# A nanobody against an Elusimicrobiota NUDIX hydrolase

The target was a NUDIX hydrolase from an Elusimicrobiota bacterium, possibly a single domain of the full protein. Its site combined a helix bearing both charged and hydrophobic side chains with neighboring strands and loops.

Target sequence: MIKEFSSGGIVIRDDEILLILMKTITGEKVWTFPKGHIENGETQREAALREVFEETGVICEIIDEKEFYISHYFFYRNKKKIEKKVFWYLMKPVKDTGEIQTPQEIEDVKWVSIKESLGLLKYDSDKEMVAKLKEWKSR

Starting nanobody (VHH), 116 residues: QVQLQESGGGLVQAGGSLRLSCVASGRTSSFIMTVWFRQAPGKERKFVAAIVGGETVYAESVKGRFTISRDNAKNTVHLQMNSLKPEDTAVYYCHSLFRGLGRFYWGKGTQVTVSS

This is the structural model for those sequences.
């Protein structure tokens, strides 16, 4: 079994979060949060900040040093079972550059209200993160 | 403690060139990414250029004139500014993310003045 590690960001601005529209391997387009693989020598937080910039063009700062959520799931690639963990960090935007570094993978980038996002998000773990985010904001 | 310092600014005539450097001091490591911003008097800070994992991106207003590069041996990021125009006049800031430090750091800025 192969293990893969990624990091991503939940970028919040007032009552809005930043989502990306990406193509899956089947060609389906799915709204989700920005994330990517942790590269050699990066901490989880560094990878999250870099991937959010690469996929959205938004430069961010992390709000809390500890991860906000961890996604944990299994899938198959080339007949091998993959165990995947994604470390998620809450972020605030510093600057939107308007330039996406991976335009072939990312079809769109959108600020959406936290409430509206539940109608766009497809993955259960993404919806769980939004539920946790709503709880965090009410405190 | 970590500090970023820009250098290489100054006064130059339109059409001229300047090379800015962004140098880290303190306990630092290699750059993950660096973003150059600029801020003209009375205006908000604007994106200029970024270098991330060997890839570069530029604001439209500077494409073809500015080049961002990294010198890993000196732990320095450069911004080569050619064909300078009066509208390039601003304080230029670097904003860098380093391996193992877990956050971005701002530089203190360097003044660039382009006379007509």
């Amino acid at each position: 079994m192969i293990k893969e590690f990624s990091s991503g960001g939940i970028v919040i601005r007032d009552d809005e979060i930043l989502l990306i529209l990406m193509k899956t391997i089947t060609g389906e387009k799915v709204w989700t949060f920005p994330k990517g693989h942790i590269e050699n020598g990066e901490t989880q937080r560094e990878a999250a900040l870099r991937e959010v910039f690469e996929e959205t063009g938004v430069i961010c700062e992390i709000i809390d040093e500890k991860e906000f959520y961890i996604s944990h799931y299994f899938f198959y690639r080339n007949k091998k079972k993959i165990e995947k963990k994604v470390f998620w960090y809450l972020m605030k935007p510093v600057k939107d550059t308007g330039e996406i570094q991976t335009p072939q993978e990312i079809e769109d980038v959108k600020w959406v209200s936290i409430k509206e996002s539940l109608g766009l998000l497809k993955y259960d773990s993404d919806k769980e993160m939004v539920a946790k985010l709503k709880e965090w904001k009410s405190r | 403690q970590v500090q970023l310092q820009e250098s290489g600014g100054g006064l130059v005539q339109a059409g001229g060139s300047l090379r800015l450097s962004c140098v880290a001091s303190g306990r630092t490591s290699s750059f993950i990414m660096t973003v150059w911003f600029r801020q003209a008097p009375g205006k908000e800070r604007k994106f200029v250029a970024a270098i991330v994992g060997g890839e570069t991106v530029y604001a439209e207003s500077v494409k073809g004139r500015f080049t961002i590069s990294r010198d890993n041996a000196k732990n320095t990021v450069h911004l080569q500014m050619n064909s300078l125009k009066p509208e390039d006049t601003a304080v230029y800031y670097c904003h860098s993310l380093f391996r193992g430090l877990g956050r971005f750091y701002w530089g203190k800025g360097t003044q660039v003045t382009v006379s007509s």

Numbering ran sequentially along each chain and followed no antibody scheme. At the start, the binder's three complementarity-determining regions (CDRs) lay against target helix residues E46, L49, R50, F53 and E54, while its framework met target I59, K95 and T97.

Every structure and effect described here came from computational prediction, and none was measured. Each step edited the best design so far, called the parent sequence, and was compared with it.

## The CDRs along the target helix

In step 1, the H95R+L97Q change in CDR3 was predicted to hurt binding. Binder L97 had rested against target E46 and L49, while binder H95 had only grazed target I59. The variant could not be placed reliably on the target. Polar groups may have suited this largely hydrophobic patch poorly, but neither edit was tested alone.

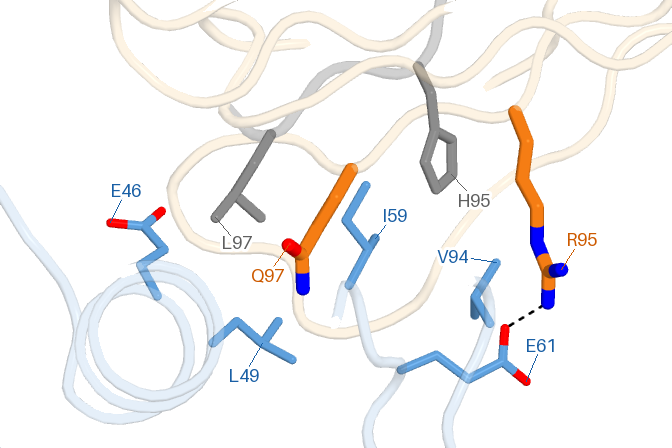
H95R+L97Q is shown near target E46, L49 and I59, with old side chains in gray, new ones in orange and target residues in blue. Dashes in these pictures mark polar contacts in a single prediction; the description keeps to bonds found in a majority of the models.

What I32L in CDR1 produced in step 2 was weaker predicted binding. Binder I32 had lain against target E46 and R50, and no dependable pose emerged with leucine. Since the two side chains are isomers, the position of the branch probably mattered more than hydrophobicity.

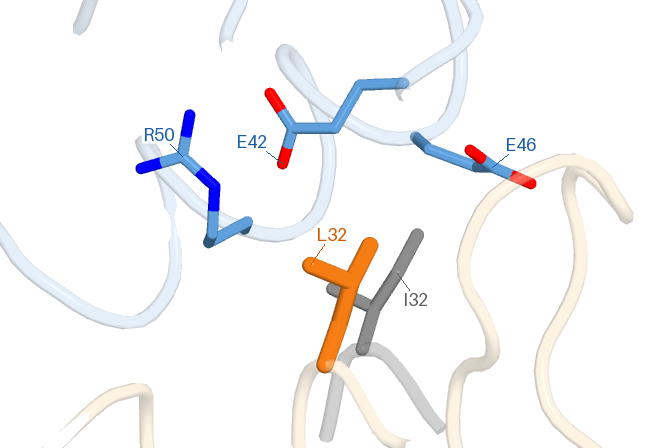
I32L is shown with target E42, E46 and R50.

Following V52R in CDR2, step 3, the binder was expected to bind more weakly. Binder V52 had fitted against target R50, F53 and E54. The arginine's placement remained uncertain, but a long polar side chain may have been a poor substitute for compact nonpolar packing, especially beside the positive target R50.

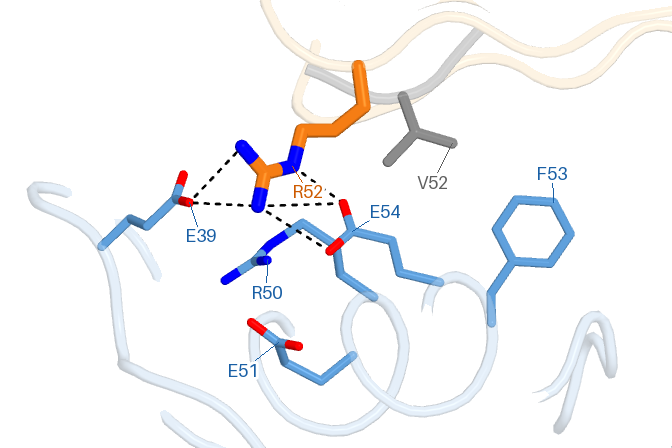
V52R is shown with target R50, F53 and E54.

## The CDR3 tip at the start of the helix

In step 4, the G100K variant's predicted affinity sank below that of the parent sequence. Binder G100, like L101 and G102, had made a backbone hydrogen bond to target E46. The variant had no reliable pose, so it could only be inferred that lysine disfavored the turn presenting those bonds.

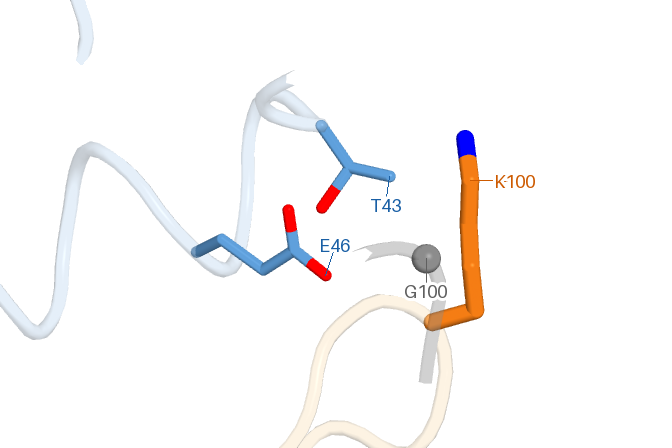
G100K is shown with target T43 and E46.

The R99Y change in step 5 greatly helped predicted binding and was carried forward. Binder R99 had hydrogen-bonded to the backbone of target N40 and leaned on target G41. Tyrosine gave up that bond and lay against target G41 and E42. Glycine leaves its backbone exposed, and a flat ring plausibly covered this surface better than a flexible arginine.

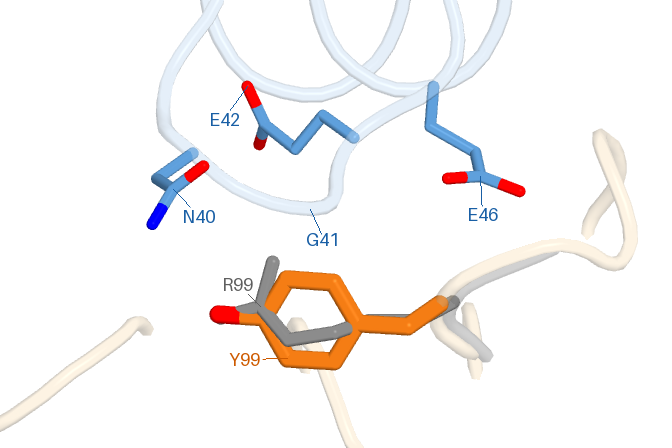
R99Y is shown with target N40, G41 and E42.

Step 6, G102A, left modelled binding essentially unaltered and was not kept. Alanine preserved the backbone hydrogen bond to target E46 and added packing on target R45. Elsewhere, binder V35, V57 and H95 gained contact with target F53, I100 and I59 respectively, while binder L97 lost target E46. A methyl group seemed to fit, but the added contacts brought no net benefit.

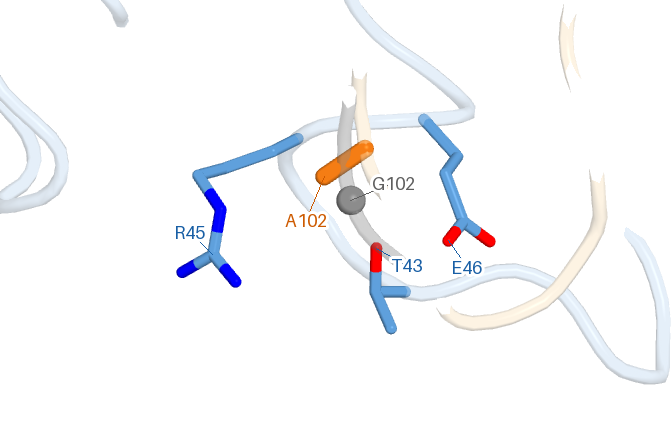
G102A is shown with target T43, R45 and E46.

Following G100A in step 7, the binder was predicted to bind far more weakly. Binder G100 had bonded to target E46 through its backbone, whereas the alanine variant gave no trustworthy pose. So large a penalty for a methyl group suggested that the turn used backbone angles easy for glycine and awkward for alanine.

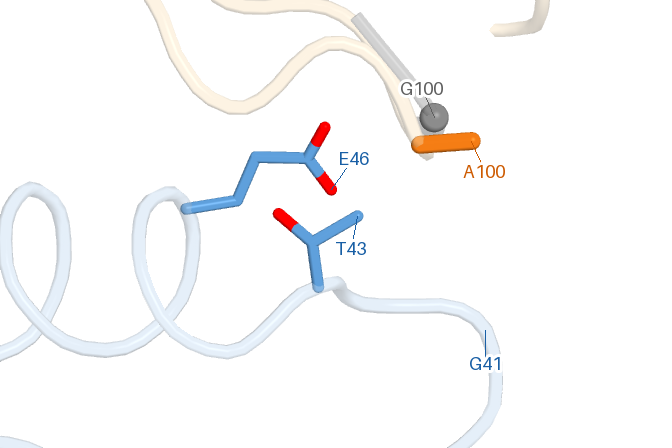
The G100A variant is overlaid on the earlier design's pose, beside target G41, T43 and E46.

## The CDR2 edge and the flanks of CDR3

In step 8, the computed affinity of the CDR2 variant E55R rose above that of the parent sequence, and the edit was kept. Binder E55 had only brushed target Q101, and the arginine found no steady partner at this stage. Binder V57 gained packing on target I100, while binder V52 lost target F53. These contacts did not explain the gain, although a positive charge may have better complemented a glutamate-rich site.

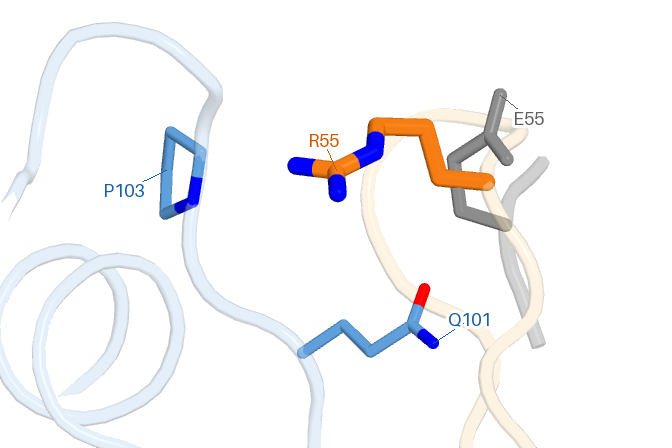
E55R is shown with target Q101 and P103.

The Y99W change in CDR3, step 9, badly hurt predicted binding. Tryptophan covered target G41 and E42 as tyrosine had, and binder V52 regained target F53. However, binder M33 and V57 lost their packing on target R50 and I100 respectively, and the salt bridge from binder E44 to target K95 disappeared. The larger ring may have kept its local contacts at the expense of distant ones.

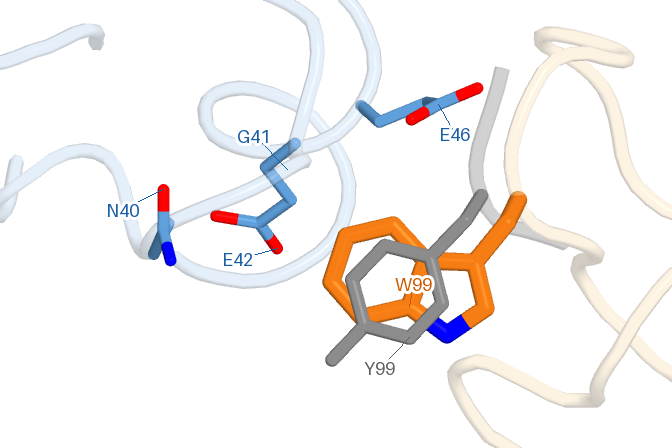
Y99W is shown with target N40, G41 and E42.

What G102H produced in step 10 was much weaker modelled binding. Histidine retained the backbone bond to target E46, and it both packed against and hydrogen-bonded to target R45. Farther away, binder V52 gained target F53, binder V57 moved from target I100 to Q101, and binder E60 lost a backbone hydrogen bond to target E99. Since alanine had been tolerated, the bulkier ring probably disturbed how the binder sat.

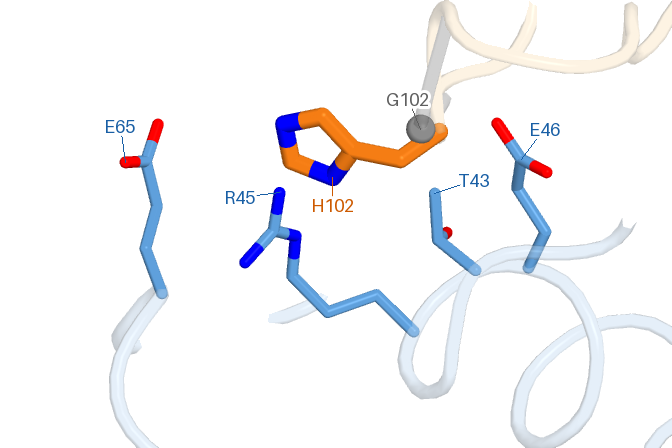
G102H is shown with target R45, E46 and E65.

Following R103K in step 11, the binder was expected to bind about as strongly as before, and the parent sequence stood. Arginine and lysine alike only skimmed target L49, though binder V52 gained contact with target F53. Exchanging one positive side chain for another at the rim apparently mattered little.

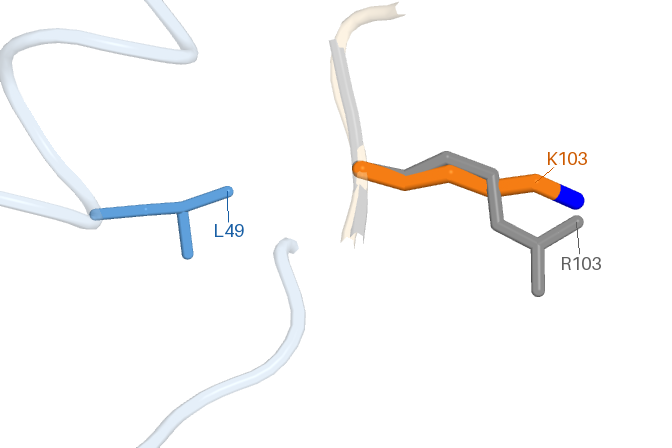
R103K is shown with target L49.

## The target loop at Q101 and the hydrophobic patch

In step 12, the V57S+F98L variant's predicted affinity rose far above that of the parent sequence, and both edits were carried forward. In CDR2, binder V57 had packed against target I100, whereas serine hydrogen-bonded to target Q101. In CDR3, binder residue 98 made only marginal contact with target E46, before and after. Binder E60 lost its backbone bond to target E99.

A small hydroxyl side chain is a natural partner for a glutamine amide, which offered one explanation. Leucine might also have helped CDR3 settle into shape, and no variant separated the two edits.

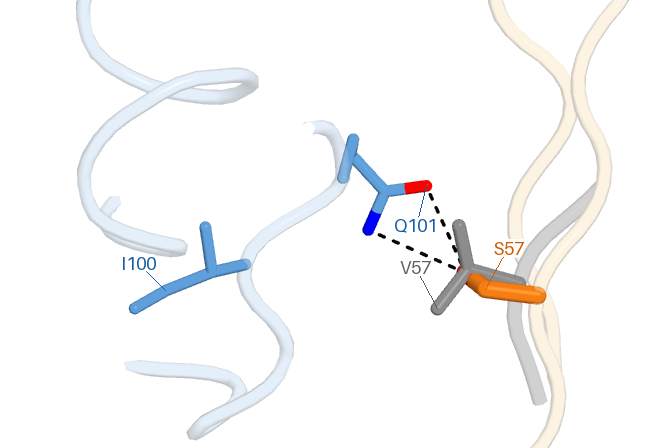
V57S is shown with target I100 and Q101.

The M33Y+G102D change in step 13 severely hurt computed binding. In CDR1, binder M33 had lain on target R50 and F53, while tyrosine met target L49, F53 and I59. Binder G102 had made backbone bonds to target R45 and E46, while aspartate instead sat near the like charge of target E65. The pose shifted, parting binder I32, V35 and V52 from target R50, F53 and E54 respectively. Ring bulk, charge repulsion or both could have been responsible.

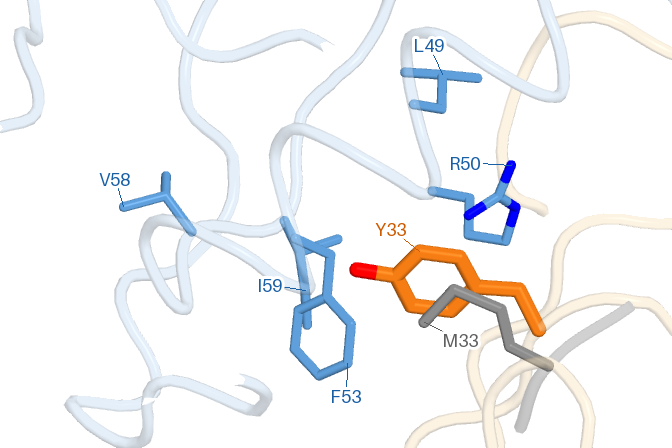
M33Y is shown with target L49, R50, F53 and I59.

Step 14, F104L in CDR3, produced about the same predicted binding and was not retained. Leucine rested on target L49 and I59 just as phenylalanine had. This aliphatic patch seemed to accept either hydrophobic partner, with no need for an aromatic ring.

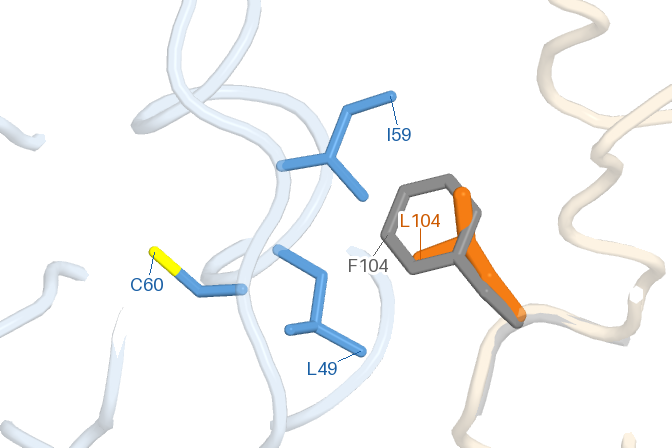
F104L is shown with target L49, I59 and C60.

## Around the helix glutamates

Following G100N in step 15, the binder was modelled to bind about as strongly as before, and glycine stayed. The backbone hydrogen bond to target E46 survived, so this position could accept a side chain. Asparagine adopts glycine-like backbone angles more readily than alanine or lysine, which could account for all three results, although each was obtained in a different parent sequence.

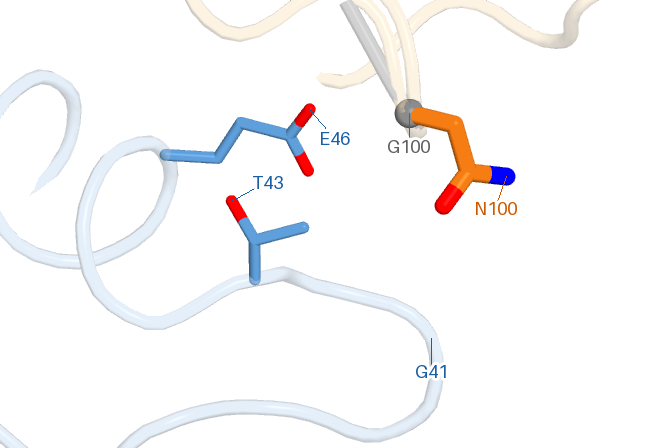
G100N is shown with target G41, T43 and E46.

In step 16, the R103M variant's expected affinity stayed level with that of the parent sequence, and the edit was not adopted. Methionine, like arginine, hardly reached target L49, suggesting that the charge here was dispensable. A salt bridge that binder R55 had by then formed with target E54 was lost without evident cost.

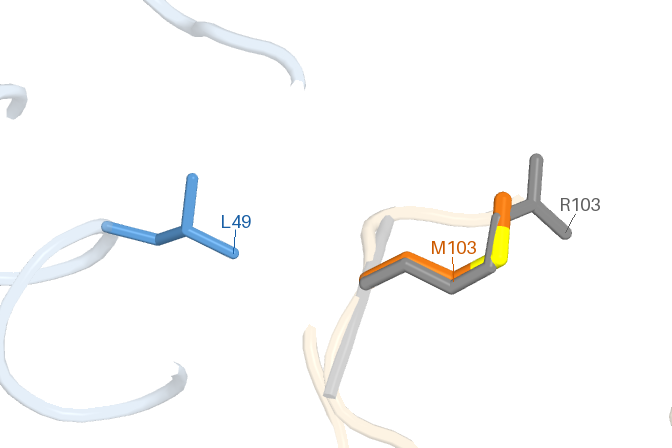
R103M is shown with target L49.

The V52Q change in CDR2, step 17, was predicted to hurt binding. Binder V52 had nestled among target R50, E54 and Q101. Glutamine engaged only target E54, through packing and a hydrogen bond, and binder I32 lost contact with target R50. Together with V52R, this suggested that a compact nonpolar residue served better here than a longer polar one.

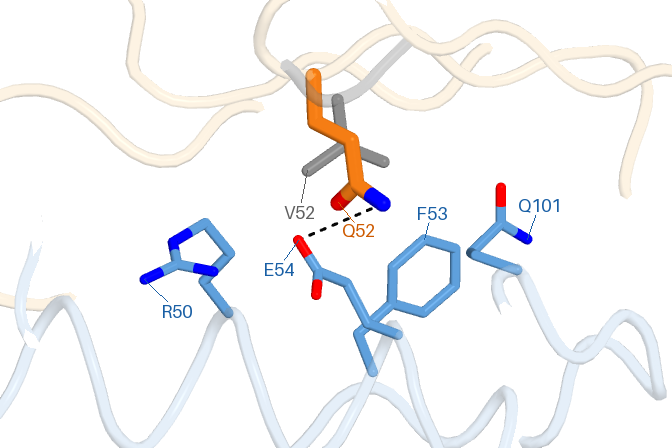
V52Q is shown with target R50, E54 and Q101.

What L101P in CDR3 produced in step 18 was far weaker predicted binding. Binder L101 had made a backbone hydrogen bond to target E46, which proline scarcely touched. Binder M33 also lost target R50, and binder L97 lost target E46. Proline lacks an amide hydrogen and restricts the backbone, so it probably both removed a donor and distorted the turn.

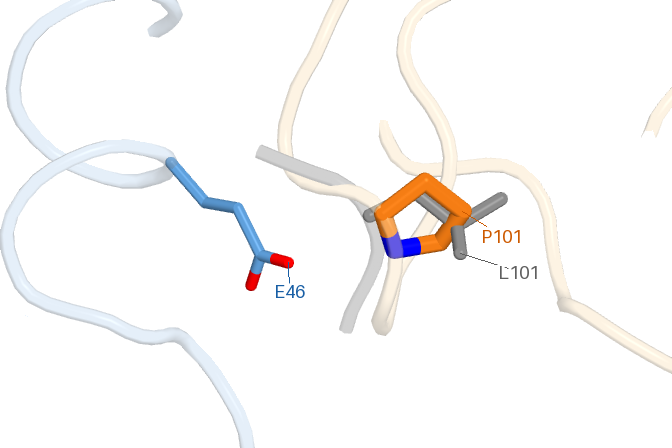
L101P is shown with target E46.

## The interface as a whole

The best design was the variant from step 12. It carried E55R+V57S+F98L+R99Y and was predicted to bind far better than the starting nanobody, with a confidently modelled interface.

Final sequence: QVQLQESGGGLVQAGGSLRLSCVASGRTSSFIMTVWFRQAPGKERKFVAAIVGGRTSYAESVKGRFTISRDNAKNTVHLQMNSLKPEDTAVYYCHSLLYGLGRFYWGKGTQVTVSS

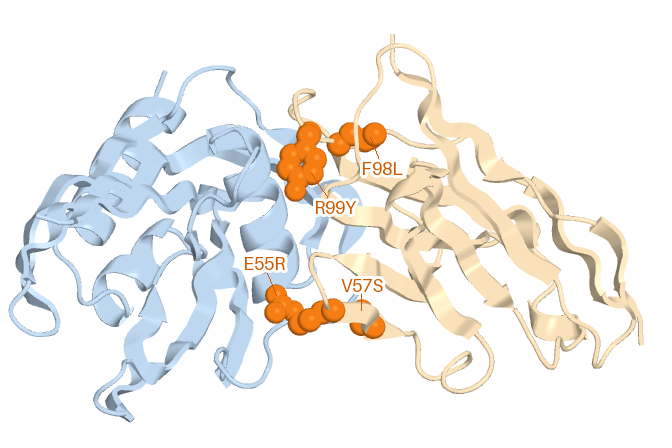
The final complex is shown with the target in pale blue, the binder in pale orange and the side chains that differ from the start as orange spheres.

The predictions favored a binder that held target E46 with the backbone of CDR3 residues 100 to 102. Glycine or asparagine suited binder position 100, and glycine or alanine suited 102, while 101 appeared to need its amide hydrogen. Beside this turn, tyrosine was preferred at binder position 99, over target G41 and E42.

Along the helix, the favored binder side chains were nonpolar and of modest size: I32, M33, V52 and L97. Binder position 104 accepted phenylalanine or leucine, and 103 tolerated both replacements tried. At the CDR2 edge, the predictions favored binder R55 near target E54 and binder S57 facing target Q101, the latter tested only together with L98. Binder V35, F37, E44, R45, F47 and A50 completed the interface across target F53, I59, K95, T97 and E99, but were never varied.

In the binder, the predictions argued against leucine at 32, long polar side chains at 52, tryptophan at 99, alanine or lysine at 100, proline at 101 and histidine at 102, as well as the pairs H95R+L97Q and M33Y+G102D. A new hydrogen bond was not enough to improve predicted binding, and had to be weighed against what the edit displaced elsewhere.